Substitutions in a nanobody designed against a TraR/DksA family regulator

The target is a TraR/DksA family transcriptional regulator from the Telluria group.

Target sequence: MNGLETQQWETLQERLRQDYAGLLAQLADETLHTAALRRPLPHETQASPSDNASQRSFEAQQMEAAAHTLQQLQSVRHALTKFAEASYGLCESCGDHIGYSRLNARPDARLCIDCQTRAELHGRPQPA

Starting nanobody, numbered sequentially rather than by an antibody scheme: EVQLVESGGGLVQAGGSLRLSCVASGIISSRPLMAWYRQPPGNERDWVATIRKDWTNYADSVKGRFTVSRDNAKNTLYLQMNSLEPEDTATYYCWDYLHEIWGQGTLVTVSS

Folding the sequences together gives this model.
Amino acid sequence: MNGLETQQWETLQERLRQDYAGLLAQLADETLHTAALRRPLPHETQASPSDNASQRSFEAQQMEAAAHTLQQLQSVRHALTKFAEASYGLCESCGDHIGYSRLNARPDARLCIDCQTRAELHGRPQPA
Amino acid sequence: EVQLVESGGGLVQAGGSLRLSCVASGIISSRPLMAWYRQPPGNERDWVATIRKDWTNYADSVKGRFTVSRDNAKNTLYLQMNSLEPEDTATYYCWDYLHEIWGQGTLVTVSS
């Protein structure tokens, strides 16, 4: 299927399912940590402006980590939907086979190496 | 900017045929990966077919009845729908995988 042997297809799908489950657990942990850090402090604890800035900087780092995990989830989910559509392993730009070697290294790859290289040389952003 | 415009929908009796078109603008690749989806009333969007280079993959529910083709000179994707059934009633969308964009959709209604 799309330049992949049946075993390769099934193995990549299972790896992506495991990646997705792991990323879900990671996101849940990151959001629980963020919620715990945002528990109200007693008003008796007066924070200086520099203490408030440090707390907001830490919260921003935690939100950035969760945003990154969410972005990875979206990429893996996109790859998983293509298995049901029999389109997994096809380059989204040119329709050629991405190839097992590339997919084994990066199961959520969307472009063949030629199209990926062309996109990187032009600085073209990934499609949203 | 990449834009997709579907057309060709309408009302048809069961057993009939329709041909849908999707005109793409701003697509630079000569053979981009594209798909047809459909959304039945009150339901989620379902995959119908994906076209690549020389091959097309179809959902089991439409295999043998629907045919996807492409005219690269016109940047147009086609969906020929034969032996239509009431279950085929839906708004049909074309999809560009790389840019992750939809067209506006075209409504197909199949009456019994």

Every structure and every change in binding described here is predicted, not measured.

1. Problem: How does predicted binding shift, if at all, with Leu98Thr? Solution: It shifts downward, so the starting design remains the reference. Leu98, in the binder's CDR3, rests against target Glu92 and Ser93 and makes a backbone hydrogen bond to target Arg110. The mutant has no reliable modelled pose, but threonine is shorter and more polar, and may cover this patch less well.

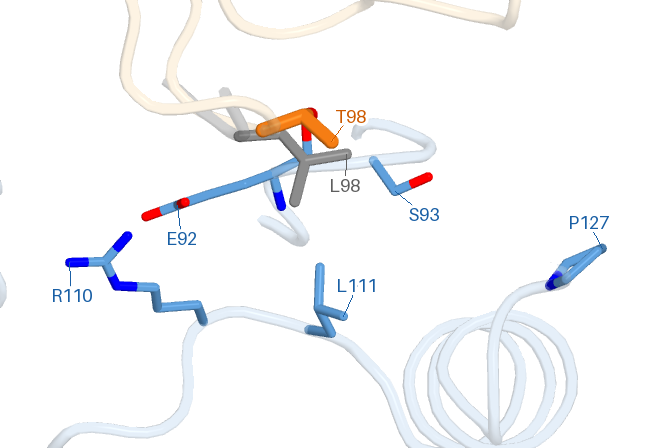
Leu98Thr near target Glu92, Ser93 and Arg110, with the old side chain gray, the new one orange and target residues blue. Here and below, any dashes link polar atoms that lie close in one sampled model; the discussion ignores those that don't recur across predictions.

2. Problem: Is Tyr97Lys a gain-of-affinity substitution? Solution: No, it reduces predicted affinity. Tyr97, also in CDR3, lies against target Lys82 and Glu92, hydrogen-bonds to target Glu85 and makes a backbone hydrogen bond to target Arg110. Lysine could in principle pair with either glutamate, yet the mutant cannot be placed with confidence. Positive charge alone apparently does not replace the ring's broad surface.

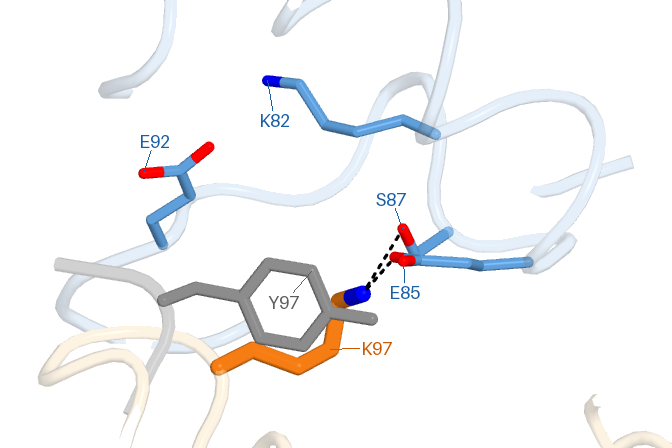
Tyr97Lys with target Lys82, Glu85 and Glu92.

3. Problem: How does Arg52Ile compare with the reference in predicted affinity? Solution: It falls short. Arg52, in CDR2, leans on Leu90 in a target loop. Isoleucine might seem a natural partner for leucine, but no dependable pose emerges. Its rigid, branched side chain may fit this spot poorly.

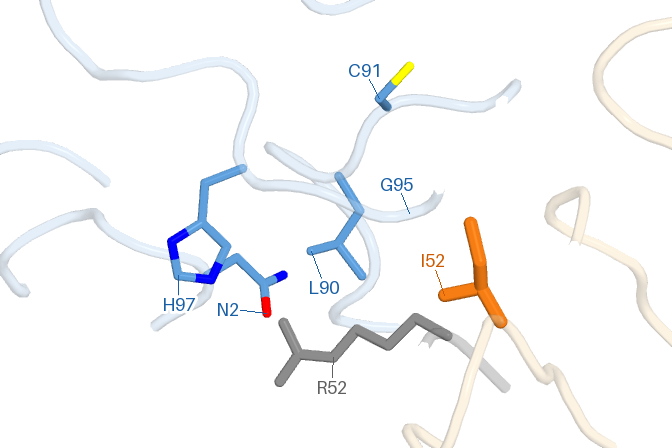
Arg52Ile with target Leu90, Gly95 and His97.

4. Problem: Which way, if any, does Leu33Ile move predicted binding? Solution: It moves it downward. Leu33, in CDR1, sits against target Leu90 and Glu92, and its backbone hydrogen-bonds to that of Glu92. The mutant's placement is uncertain. Isoleucine is the same size but branches nearer the main chain, so shape probably matters here as well as hydrophobicity.

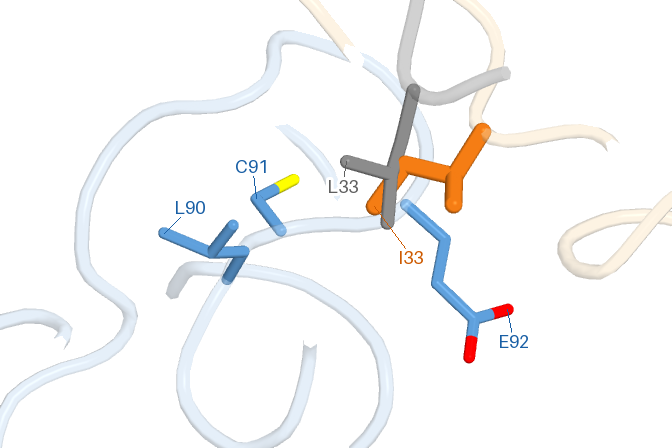
Leu33Ile with target Leu90, Cys91 and Glu92.

5. Problem: Does Pro32Tyr bring a gain in affinity? Solution: No, predicted affinity drops. Pro32, in CDR1, only grazes target Glu92 and Ser93. Tyrosine adds a long aromatic side chain and removes proline's constraint on the backbone. Without a trustworthy pose, the contacts cannot explain the loss.

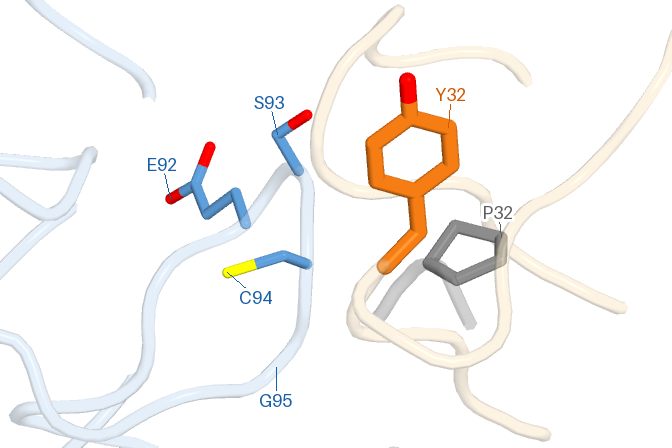
Pro32Tyr laid onto the earlier design's pose, beside target Glu92, Ser93 and Cys94.

6. Problem: Where does Leu98Tyr stand against the reference? Solution: It falls short in predicted affinity. The leucine that covers target Glu92 and Ser93 gives way to a larger ring with a polar tip, and the model settles on no convincing arrangement. Taken with the threonine result, this suggests that the site prefers a medium-sized aliphatic group.

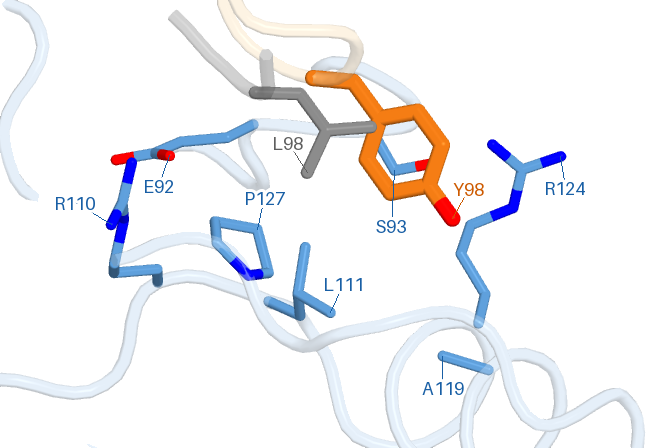
Leu98Tyr with target Glu92, Ser93, Arg110 and Leu111.

7. Problem: How does predicted binding shift, if at all, with Arg52Gly? Solution: It shifts sharply upward, and this mutant becomes the reference. Arginine's contact with target Leu90 disappears, and glycine only brushes target Gly95. The gains lie elsewhere: binder Arg31 and Lys53 both form backbone hydrogen bonds with the backbone of Gly95, and binder Trp55 now lies on Leu90. Removing the side chain probably lets the binder's loops settle closer to the target, which isoleucine would not allow.

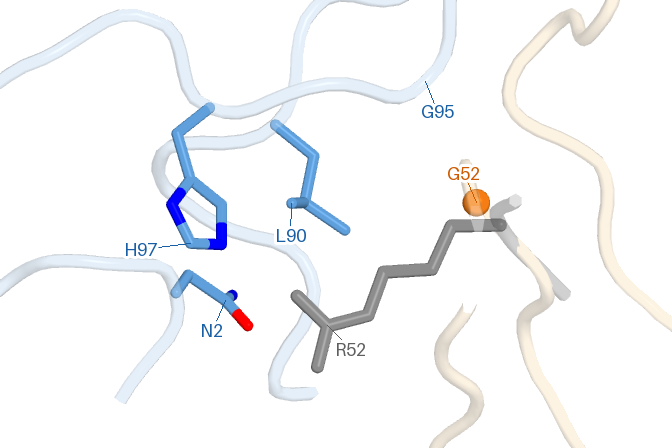
Arg52Gly with target Leu90, Gly95 and His97.

8. Problem: Is Trp55Tyr a gain-of-affinity substitution? Solution: No, it lowers predicted affinity. In CDR2, tyrosine keeps tryptophan's contact with target Leu90, adds one with target Ser87, and hydrogen-bonds to the backbone of target Glu85 and Ala86. Binder Glu100 also reaches target His78. These added contacts do not account for the decline, though the larger indole ring may shield Leu90 better.

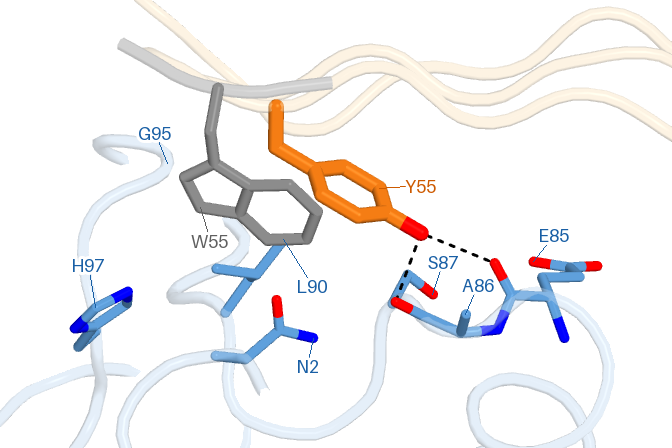
Trp55Tyr with target Glu85, Ala86, Ser87 and Leu90.

9. Problem: How does Thr50Ser + Gly52Arg compare with the reference? Solution: It falls far short in predicted affinity. In the reference's CDR2, Thr50 lightly touches target Glu85 and Ser87, while Gly52 skims target Gly95. The mutant has no credible pose. Restoring arginine undoes the earlier gain and is a likely cause, but the effect of losing threonine's methyl group cannot be separated from it.

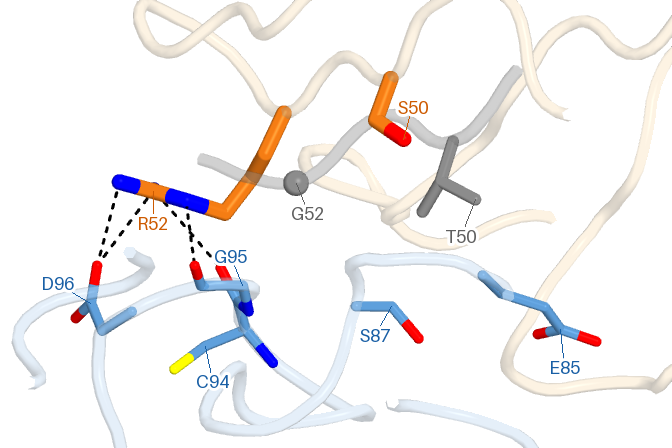
Thr50Ser + Gly52Arg with target Glu85, Ser87, Gly95 and Asp96.

10. Problem: What happens to predicted binding with Tyr97Ser? Solution: It shifts downward. Serine keeps the contact with target Glu92 and the backbone bond to target Arg110, and forms hydrogen bonds to target His78 and Glu92. However, it loses tyrosine's contacts with Lys82 and Glu85 on the target helix. A side chain this short seems unable to bridge the helix and the loop as fully.

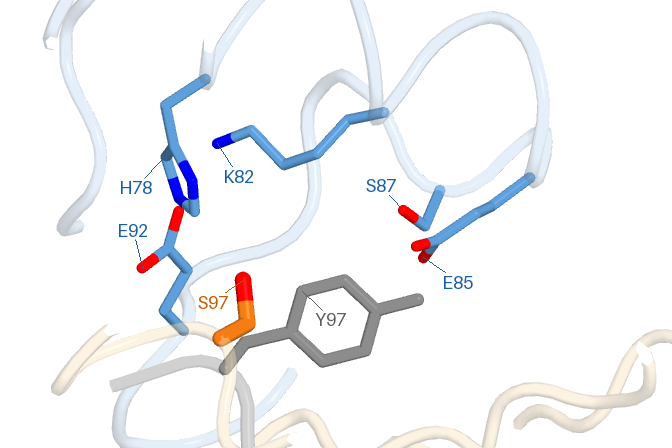
Tyr97Ser with target His78, Lys82, Glu85 and Glu92.

11. Problem: Does Leu33Val + Tyr97Asp improve affinity? Solution: No, it greatly reduces predicted affinity, and the pose becomes unreliable. Valine shortens the side chain that meets target Leu90 and Glu92, while aspartate puts a negative charge where tyrosine met target Glu85 and Glu92. Poorer packing and charge repulsion are both plausible, and neither substitution can be blamed alone.

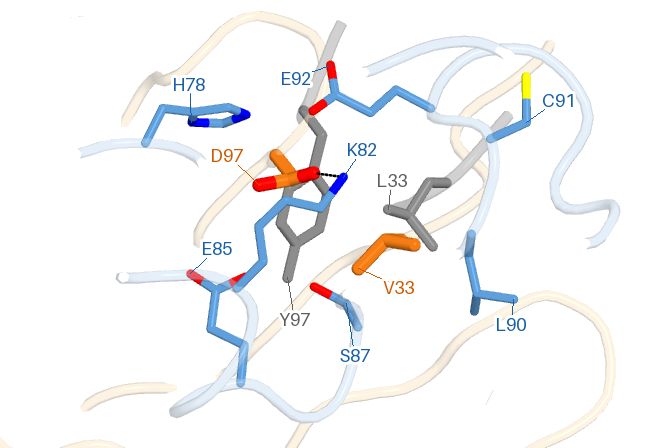
Leu33Val + Tyr97Asp with target Lys82, Glu85, Leu90 and Glu92.

12. Problem: How does Pro32Ala + Tyr97Arg fare against the reference? Solution: It outperforms it in predicted affinity, and both substitutions are carried forward. Ala32, like proline, scarcely meets target Glu92 and Ser93. Arg97 keeps the contacts with target Lys82 and Glu92, adds one with His78, hydrogen-bonds to Thr81 and forms a salt bridge with Glu85. Binder Arg31 gains target Cys94, and binder Leu33 gains target Ser87 and Cys91, although the bonds from binder positions 97 and 100 to target Arg110 are lost. Arginine's flat, charged end may offer surface and hydrogen bonding that lysine lacks, but the credit belongs to the pair.

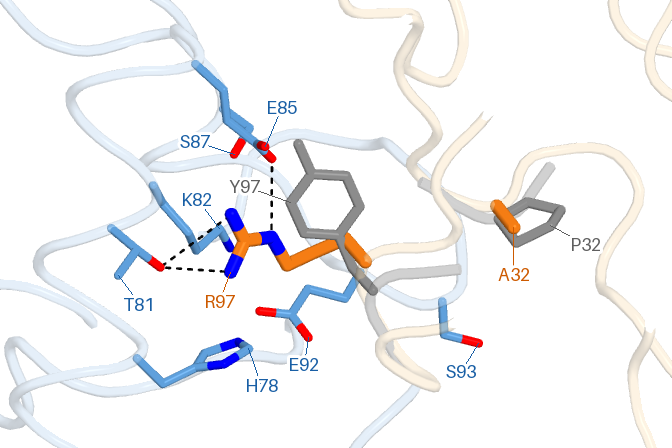
Pro32Ala + Tyr97Arg with target His78, Thr81, Lys82, Glu85, Glu92 and Ser93.

13. Problem: How does predicted binding shift, if at all, with Leu33Ile + Glu100Ser? Solution: It shifts steeply downward. Ile33 retains only target Leu90, giving up Ser87, Cys91 and Glu92, including the backbone hydrogen bond. In CDR3, Ser100 loses glutamate's hydrogen bond to target His78 and hardly reaches that residue or Arg110. Binder Arg31 loses its bond to target Gly95, Trp47 its bond to target Glu85, and Thr50 its contact with target Ser87. The result agrees with the earlier isoleucine mutant, though serine may contribute.

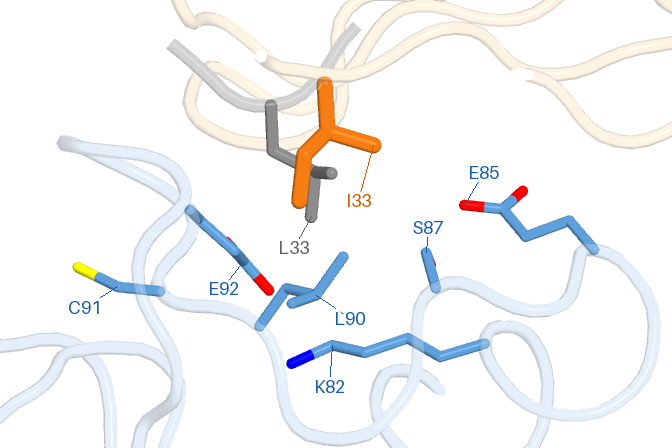
Leu33Ile with target Ser87, Leu90, Cys91 and Glu92.

14. Problem: Is Ala32His a gain-of-affinity substitution? Solution: Yes, predicted affinity improves, and this mutant becomes the reference. Histidine rests on target Ser93, which alanine only grazed, and binder Trp55 picks up target Asn2. In exchange, binder Arg31 loses its contact with target Cys94 and its backbone bond to Gly95. A compact polar ring may suit Ser93 better than the longer tyrosine, although tyrosine was tried in a different background.

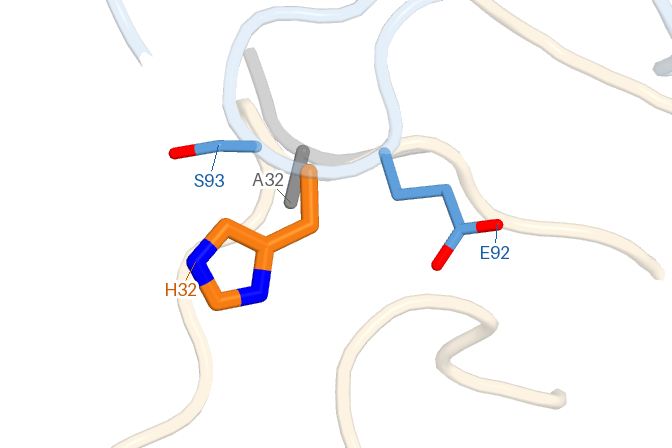
Ala32His with target Glu92 and Ser93.

15. Problem: How does Leu98Ile compare with the reference in predicted affinity? Solution: It matches it closely, and leucine stays. Isoleucine preserves the packing against target Glu92 and Ser93 and the backbone bond to target Arg110. Unlike binder position 33, this site appears to accept either shape of medium-sized aliphatic side chain.

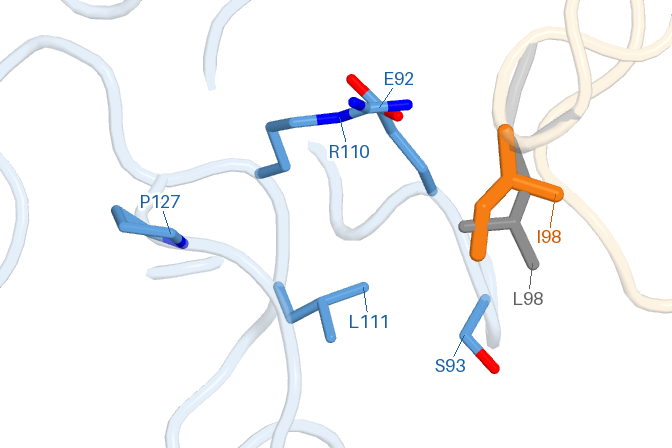
Leu98Ile with target Glu92, Ser93 and Arg110.

16. Problem: Which way, if any, does Leu33Tyr move predicted binding? Solution: It moves it far downward. Tyrosine still touches target Ser87 and Glu92, but loses Leu90, Cys91 and the backbone bond to Glu92. Binder Thr50 lets go of target Glu85 and Ser87, and binder Lys53 loses its backbone bond to target Gly95. Binder Arg31 regains target Cys94 and binder Glu100 its salt bridge with target Arg110, evidently without compensating. The ring probably fits poorly enough to displace the neighbouring CDR2.

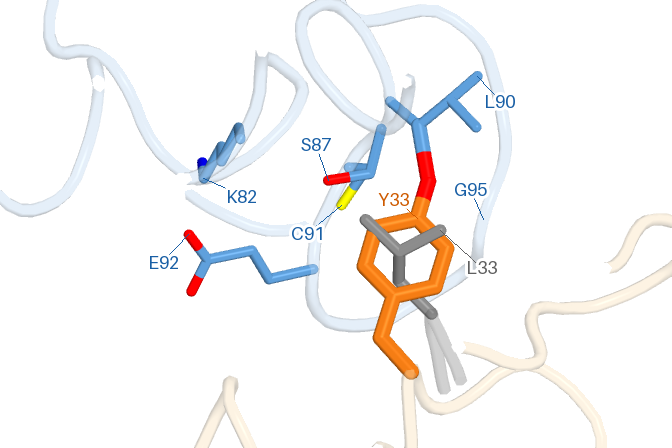
Leu33Tyr with target Ser87, Leu90, Cys91 and Glu92.

The best design overall is mutant 14, which differs from the start by Pro32His + Arg52Gly + Tyr97Arg. Its predicted binding is far better than that of the starting design, and its interface is modelled with confidence.

Final sequence: EVQLVESGGGLVQAGGSLRLSCVASGIISSRHLMAWYRQPPGNERDWVATIGKDWTNYADSVKGRFTVSRDNAKNTLYLQMNSLEPEDTATYYCWDRLHEIWGQGTLVTVSS

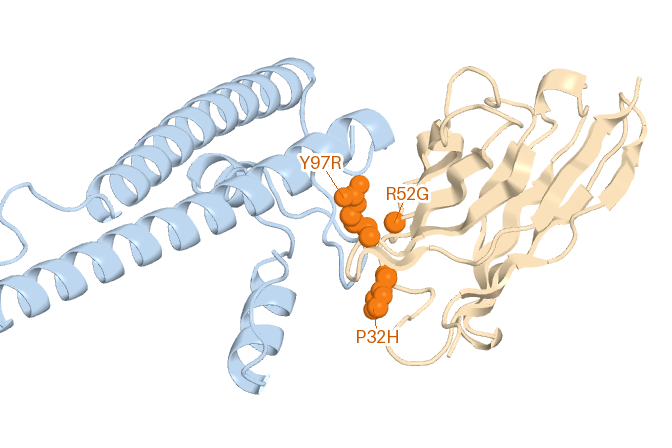
The whole final complex, with the target pale blue, the binder pale orange and the side chains that differ from the start as orange spheres.

The predictions favor a binder that grips both the target's helix from His78 to Glu85 and the following loop through His97. On the loop, they favor leucine at binder position 33, packed against the target with its backbone bonded to Glu92. They also favor glycine at 52, which seems to let binder Lys53, already paired with target Asp96, bond to target Gly95, and tryptophan at 55 over target Leu90. Target Ser93 is best served by histidine at binder position 32 and leucine or isoleucine at 98.

On the helix, target Glu85 is the hub, accepting hydrogen bonds from binder Tyr37, Trp47, Thr50 and Trp95. The favored design adds a salt bridge to it from binder Arg97, a residue introduced only as part of a pair, and keeps binder Glu100 against target His78.

The predictions disfavor isoleucine or tyrosine at binder position 33, arginine or isoleucine at 52, lysine or serine at 97, threonine at 98, and tyrosine at 32, 55 or 98. Val33, Ser50, Asp97 and Ser100 appear only in double mutants with much weaker predicted binding, so their individual costs remain uncertain.